Researcher: The target is a bacterial KTSC domain-containing protein.

Target sequence: MKRRPVSSSSLASVGYDEPTSTLEIEFTSGSVYQYFDVPAEVYSDLMSASCLGRFFSRRVRGRYRYLPL

Starting minibinder: NKLKRIVERFADNFYDLYKQHRKKSNFKEIIKIYAEHLYEKLKKLAPHLSKKLEKAFKRFEKKISKVSDKNVKKAVKLFKKFLKALLKIVAKQ

Predicted structure:
Amino acid sequence: MKRRPVSSSSLASVGYDEPTSTLEIEFTSGSVYQYFDVPAEVYSDLMSASCLGRFFSRRVRGRYRYLPL
Amino acid sequence: NKLKRIVERFADNFYDLYKQHRKKSNFKEIIKIYAEHLYEKLKKLAPHLSKKLEKAFKRFEKKISKVSDKNVKKAVKLFKKFLKALLKIVAKQ
């Protein structure tokens, strides 16, 4: 999945595939996760957040089924 | 056909996962989780197909449970058969 680099202490890049509602996150650790059934508005809000790491922790982490890559 | 396009998009995304991750010791588990997510996505979008989708997924689960974690090639073949079964189910829409 194509990802965009982001400015964050914990997230390195973020991608979203709207047809499958799949959010893909590369962390600064090098770990990559896919999150499933993520609404497009959640992706939009993440990319607009003032602190992407905090948004991830509060609104994404533990709320969606995921696949560690 | 929207459902067909979704299955095809998952297949394309799987090809990328395979290229990048096929050598991981847990790649069979990656296939199983990915297949389950596709099954659940289709079930939500087309509840009227739930019985046919479940039958295809349960057959896949039964077969892949018999595959060694080291036999990634066979696990991928089973996943491709599952994708073909899903395409047949959704093409009748």
């Amino acid at each position: 999945m194509k990802r965009r680099p982001v400015s964050s202490s914990s997230l390195a890049s973020v991608g979203y595939d709207e047809p499958t509602s799949t959010l893909e996150i590369e962390f600064t650790s090098g770990s990559v996760y896919q999150y499933f059934d993520v609404p497009a508005e959640v992706y939009s809000d993440l990319m607009s957040a003032s602190c992407l790491g905090r948004f991830f922790s509060r609104r994404v982490r533990g709320r969606y089924r995921y696949l560690p890559l | 056909n929207k459902l067909k396009r979704i299955v095809e998009r998952f297949a394309d995304n799987f090809y990328d996962l395979y290229k990048q991750h096929r050598k991981k010791s847990n790649f069979k588990e990656i296939i199983k989780i990915y297949a389950e997510h596709l099954y659940e996505k289709l079930k939500k979008l087309a509840p009227h197909l739930s019985k046919k989708l479940e039958k295809a997924f349960k057959r896949f689960e039964k077969k892949i449970s018999k595959v060694s974690d080291k036999n990634v090639k066979k696990a991928v073949k089973l996943f491709k058969k599952f994708l073909k079964a899903l395409l047949k189910i959704v093409a009748k829409q």

Modeller: All the structures and binding outcomes here are computed predictions, not measurements.

Researcher: The first round is H37→K, in the binder's second helix, where the histidine rests against target F36. What happens?

Modeller: Predicted binding is greatly reduced, and the binder has no reliable placement. A positive charge may be unwelcome beside that aromatic ring, with target R65 nearby.

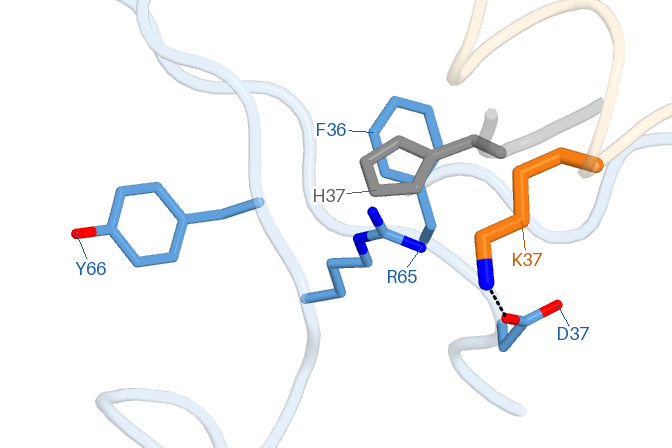
H37→K near target F36, D37, R65 and Y66, with the old side chain gray, the new one orange and target residues blue. These views use one predicted model apiece and draw its polar contacts as dashes; the discussion ignores those that don't recur across predictions.

Researcher: What about R9→K with Y34→R? In the first helix, R9 forms a salt bridge with target D17 and touches P19 and T20. Y34, in the second, grazes target Q34 and L67.

Modeller: The pair scores far below the parent and leaves the binding position uncertain. Lysine keeps the charge but lacks arginine's broad, flat tip, while position 34 becomes charged. Either could be responsible.

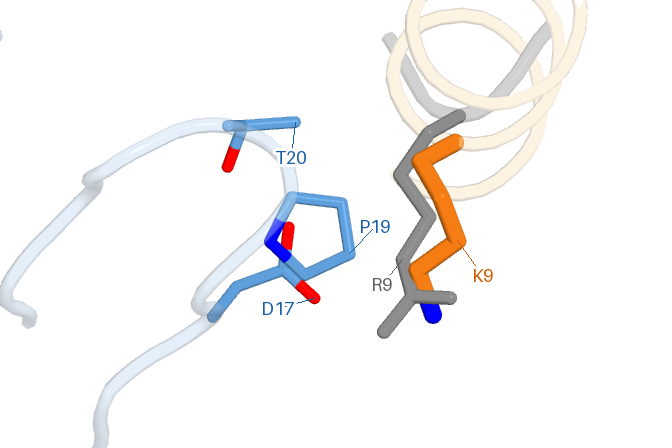
R9→K beside target D17, P19 and T20.

Researcher: And E40→K with K41→L, in the second helix? E40 just brushes target R65, and K41 hydrogen-bonds to target S21.

Modeller: Predicted affinity falls. L41 lies against target T20 but cannot make the hydrogen bond, and K40 brings a positive charge close to R65. Both are plausible costs.

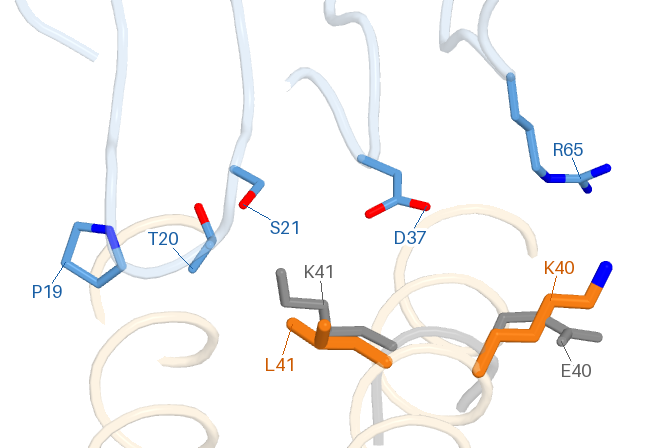
E40→K and K41→L with target P19, T20, S21, D37 and R65.

Researcher: Suppose the histidine against target F36 changes instead by H37→V?

Modeller: Predicted binding is improved, making this the new parent. Valine contacts both target F36 and R65, suggesting that a compact, nonpolar side chain fits here. Elsewhere, binder N13 gains a hydrogen bond to target T20, and Y34 packs against and hydrogen-bonds to target Q34, although K41 loses its bond to S21.

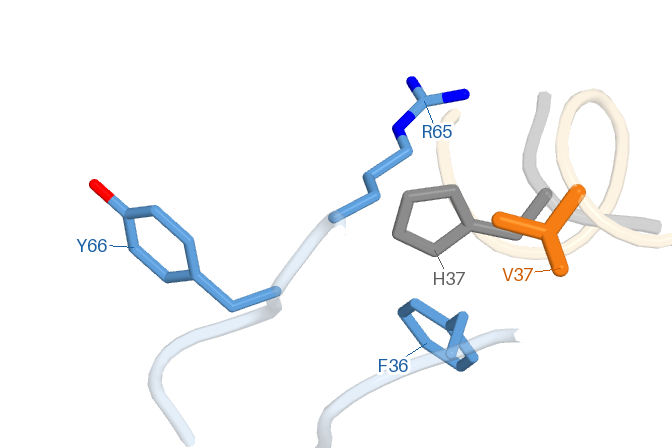
H37→V beside target F36, R65 and Y66.

Researcher: How about H21→V with K41→Q? H21, in the loop between those helices, touches target L69. K41 now lies against target T20 and forms a salt bridge with D37.

Modeller: Together they are expected to hurt. V21 still touches L69, while Q41 hydrogen-bonds to target D37 and the T20 backbone. Neutral hydrogen bonds may be a poor trade for the salt bridge, though the loop mutation could also matter.

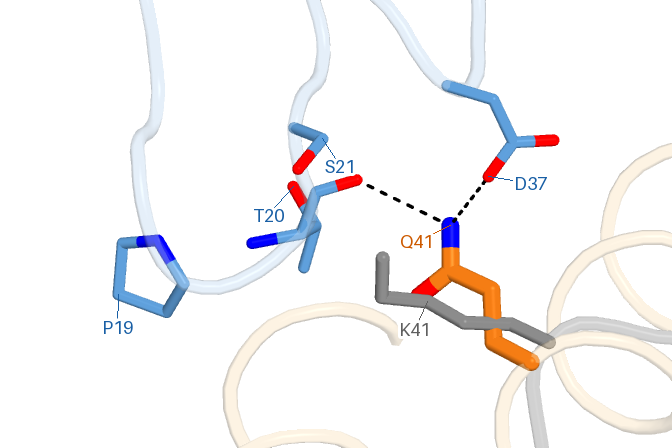
K41→Q near target P19, T20, S21 and D37.

Researcher: What does V37→Y do, given the valine's contacts with target F36 and R65?

Modeller: It is predicted to weaken binding. Tyrosine packs against target F36 and D37 and hydrogen-bonds to the backbones of T20 and D37, while binder K41 and K44 gain polar contacts. However, position 37 no longer touches R65, and binder Y34 loses target Q34 and L67. The larger ring seems to gain its contacts at a neighbor's expense.

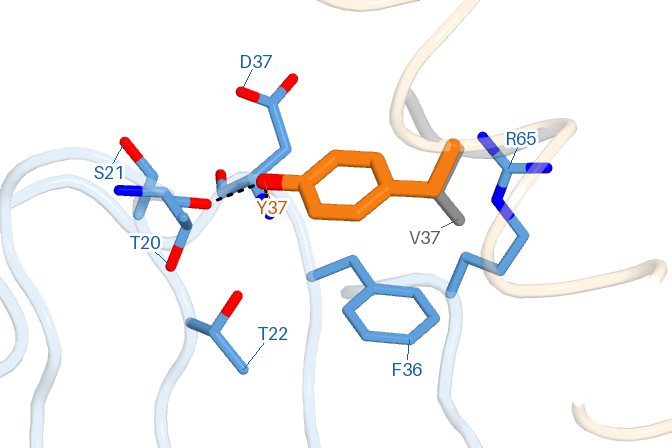
V37→Y among target T20, S21, T22, F36, D37 and R65.

Researcher: Consider F10→E with H21→R. F10, in the first helix, leans on target T20, and H21 on target L69.

Modeller: Predicted affinity drops sharply, with no trustworthy arrangement of the complex. Both mutations put charge at packing contacts, which may be costly, but their effects cannot be separated.

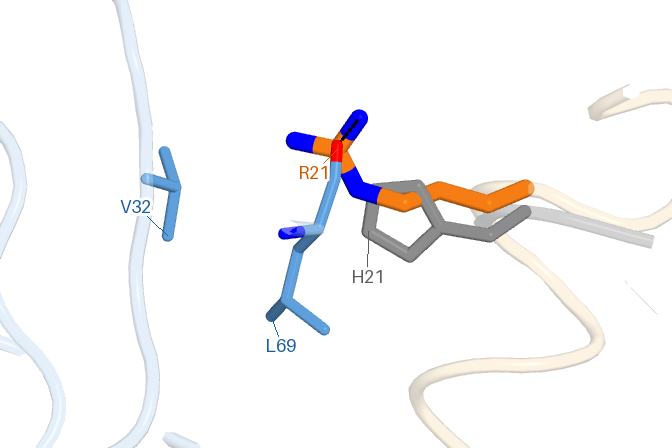
H21→R near target V32 and L69.

Researcher: And F10→S with Y34→F? F10 touches target T20, while Y34 hydrogen-bonds to target Q34 and packs against it, F36 and L67.

Modeller: This scores far below the parent, again without a dependable binding position. Serine removes most of the bulk at 10, and phenylalanine lacks the hydroxyl at 34. Both pairs that replace F10 fare badly, hinting that its ring matters, though neither isolates it.

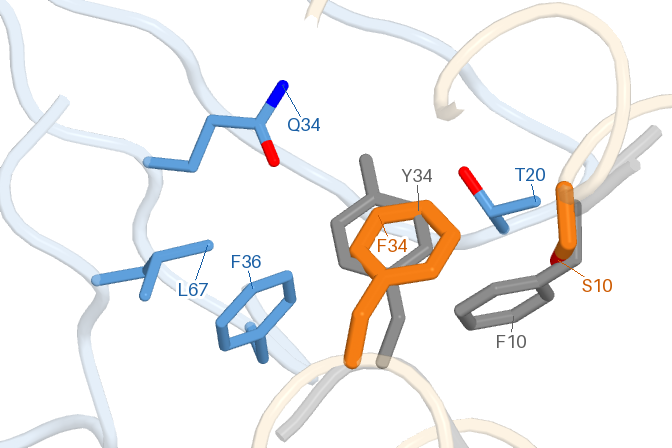
F10→S and Y34→F with target T20, Q34, F36 and L67.

Researcher: What of N26→K with I33→V, in the second helix? N26 has no lasting target contact, and I33 sits against target L67.

Modeller: They are predicted to strengthen binding, and both carry forward. V33 touches target F36 as well as L67, so the shorter branch may settle better on this hydrophobic patch. K26 makes no consistent contact, but could contribute indirectly.

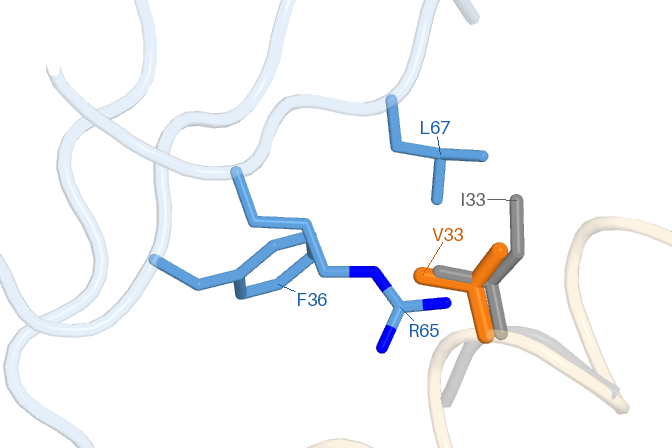
I33→V beside target F36, R65 and L67.

Researcher: Next is Y34→Q with E36→M, on the same helix. Y34 hydrogen-bonds to target Q34 and covers F36 and L67. E36 lies along target R65, forming a salt bridge.

Modeller: Predicted binding is reduced. The new glutamine keeps the hydrogen bond but loses the ring's packing, and methionine touches R65 without pairing with its charge. Binder V37 also loses R65. New contacts with the target's ends, M1 and L69, apparently do not compensate.

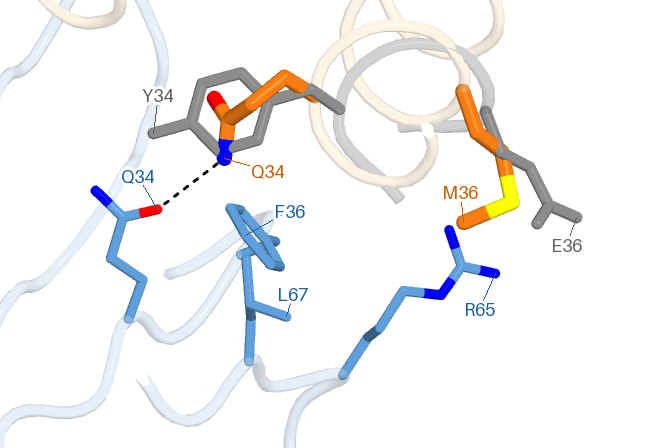
Y34→Q and E36→M with target Q34, F36, R65 and L67.

Researcher: How does I30→E fare? That second-helix isoleucine rests on target L67.

Modeller: It scores below the parent. Glutamate still reaches L67, and binder H21 regains contact with target L69. The likely cost is holding a carboxylate, which prefers water, against a leucine.

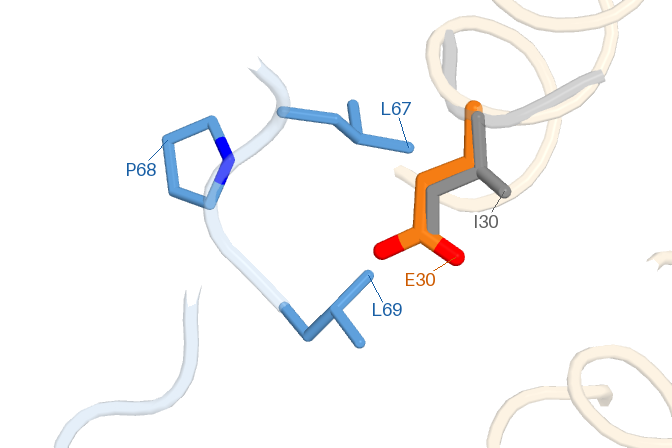
I30→E near target L67, P68 and L69.

Researcher: In the first helix, what about N13→L with D16→E? N13 currently hydrogen-bonds to target D17, and D16 has no regular partner on the target.

Modeller: Predicted affinity rises, and this becomes the parent. L13 gives up the hydrogen bond but nestles against target M1, D17 and T20, while the longer E16 hydrogen-bonds to the M1 backbone. Broader packing, extra reach or both may explain the gain.

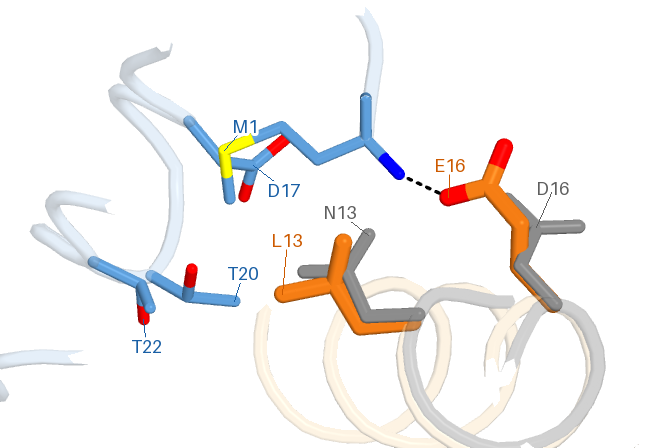
N13→L and D16→E with target M1, D17, T20 and T22.

Researcher: And K2→R with R5→L, early in that helix, where neither residue keeps a target contact?

Modeller: Predicted binding is essentially unchanged, so the parent stays. R2 remains uninvolved and L5 touches target P19. Binder F10 picks up target F36, and L13 picks up T22, yet the added packing brings no clear benefit.

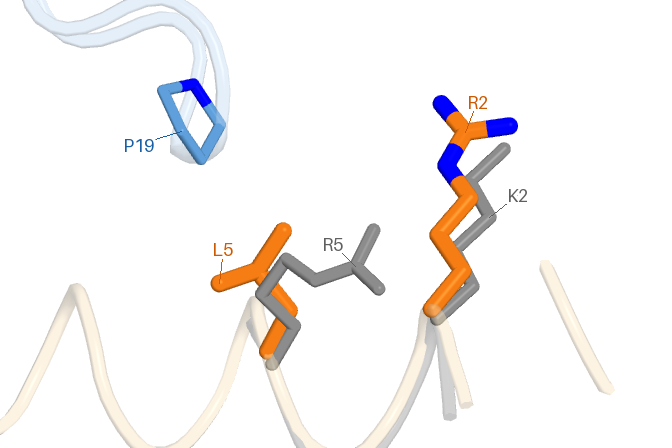
K2→R and R5→L, with target P19.

Researcher: What happens with L17→H, where the first-helix leucine meets target L69?

Modeller: It is expected to hurt. Histidine keeps that contact, but its polar ring probably suits L69 less well. Elsewhere, binder L13 trades target D17 for T22, and K41 swaps its salt bridge with target D37 for a hydrogen bond to S21.

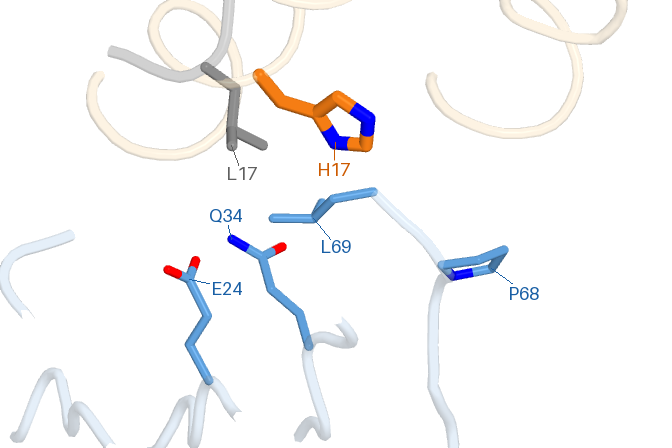
L17→H near target E24, Q34, P68 and L69.

Researcher: How about K2→R with L53→I, in the third helix? Neither original residue stays in touch with the target.

Modeller: The pair scores about level with the parent and is not kept. Both are conservative swaps, and neither new side chain engages the target.

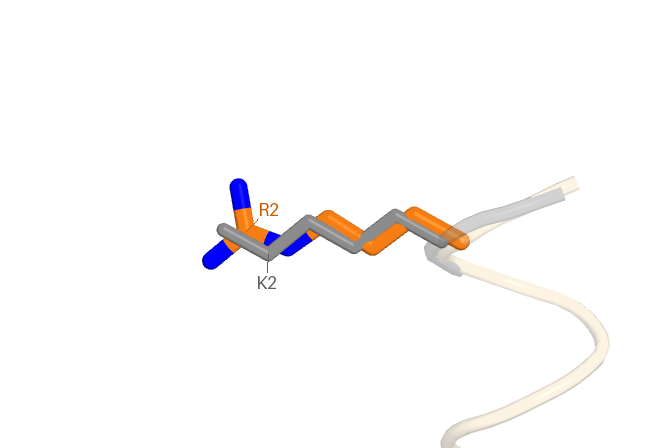
K2→R, with no target residue close enough to draw.

Researcher: And K2→R alone, replacing that lysine outside the interface?

Modeller: Predicted affinity holds about steady, and the parent stays. One positive residue replaces another, still without a target partner.

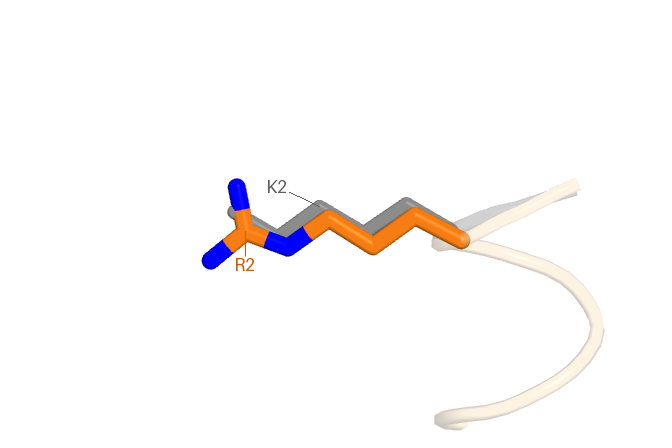
K2→R, with no target residue near enough to show.

Researcher: Which design is best overall?

Modeller: The one carrying H37→V, N26→K, I33→V, N13→L and D16→E. Its predicted binding is far better than the start's, with a confidently modelled interface.

Final sequence: NKLKRIVERFADLFYELYKQHRKKSKFKEIIKVYAEVLYEKLKKLAPHLSKKLEKAFKRFEKKISKVSDKNVKKAVKLFKKFLKALLKIVAKQ

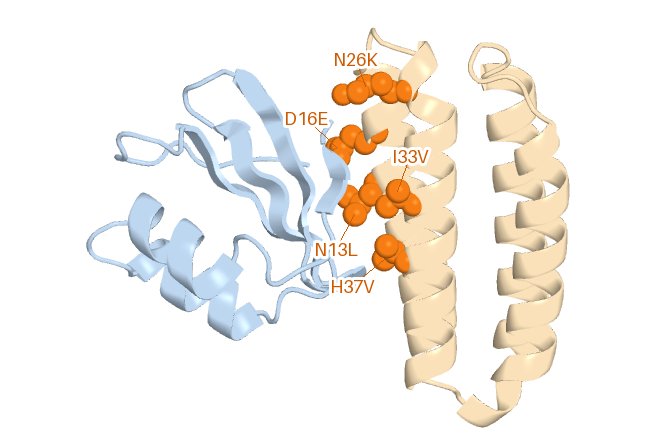
The final complex, with the target pale blue, the binder pale orange and side chains that differ from the start as orange spheres.

Researcher: So what does this target want from a binder?

Modeller: The predictions favor nonpolar cover for target F36, L67 and L69. That means compact valines at binder positions 33 and 37, and hydrophobic I30 and L17, with H21 alongside. Binder Y34 adds both a ring for packing and a hydroxyl for target Q34. On the first helix, they favor F10 and L13 against target T20, with E16 reaching the M1 backbone.

Complementary charges complete the modelled interface: binder R9 with target D17, E36 with target R65, and K41 with target D37. Many of these preferences come from paired mutations, so individual contributions remain uncertain.

The single mutations argue most clearly against lysine or tyrosine at 37, glutamate at 30 and histidine at 17. More tentatively, avoid replacing F10 or Y34, or adding positive charge near target R65. Extra contacts alone do not guarantee better predicted binding, especially when they displace existing packing or charge pairs.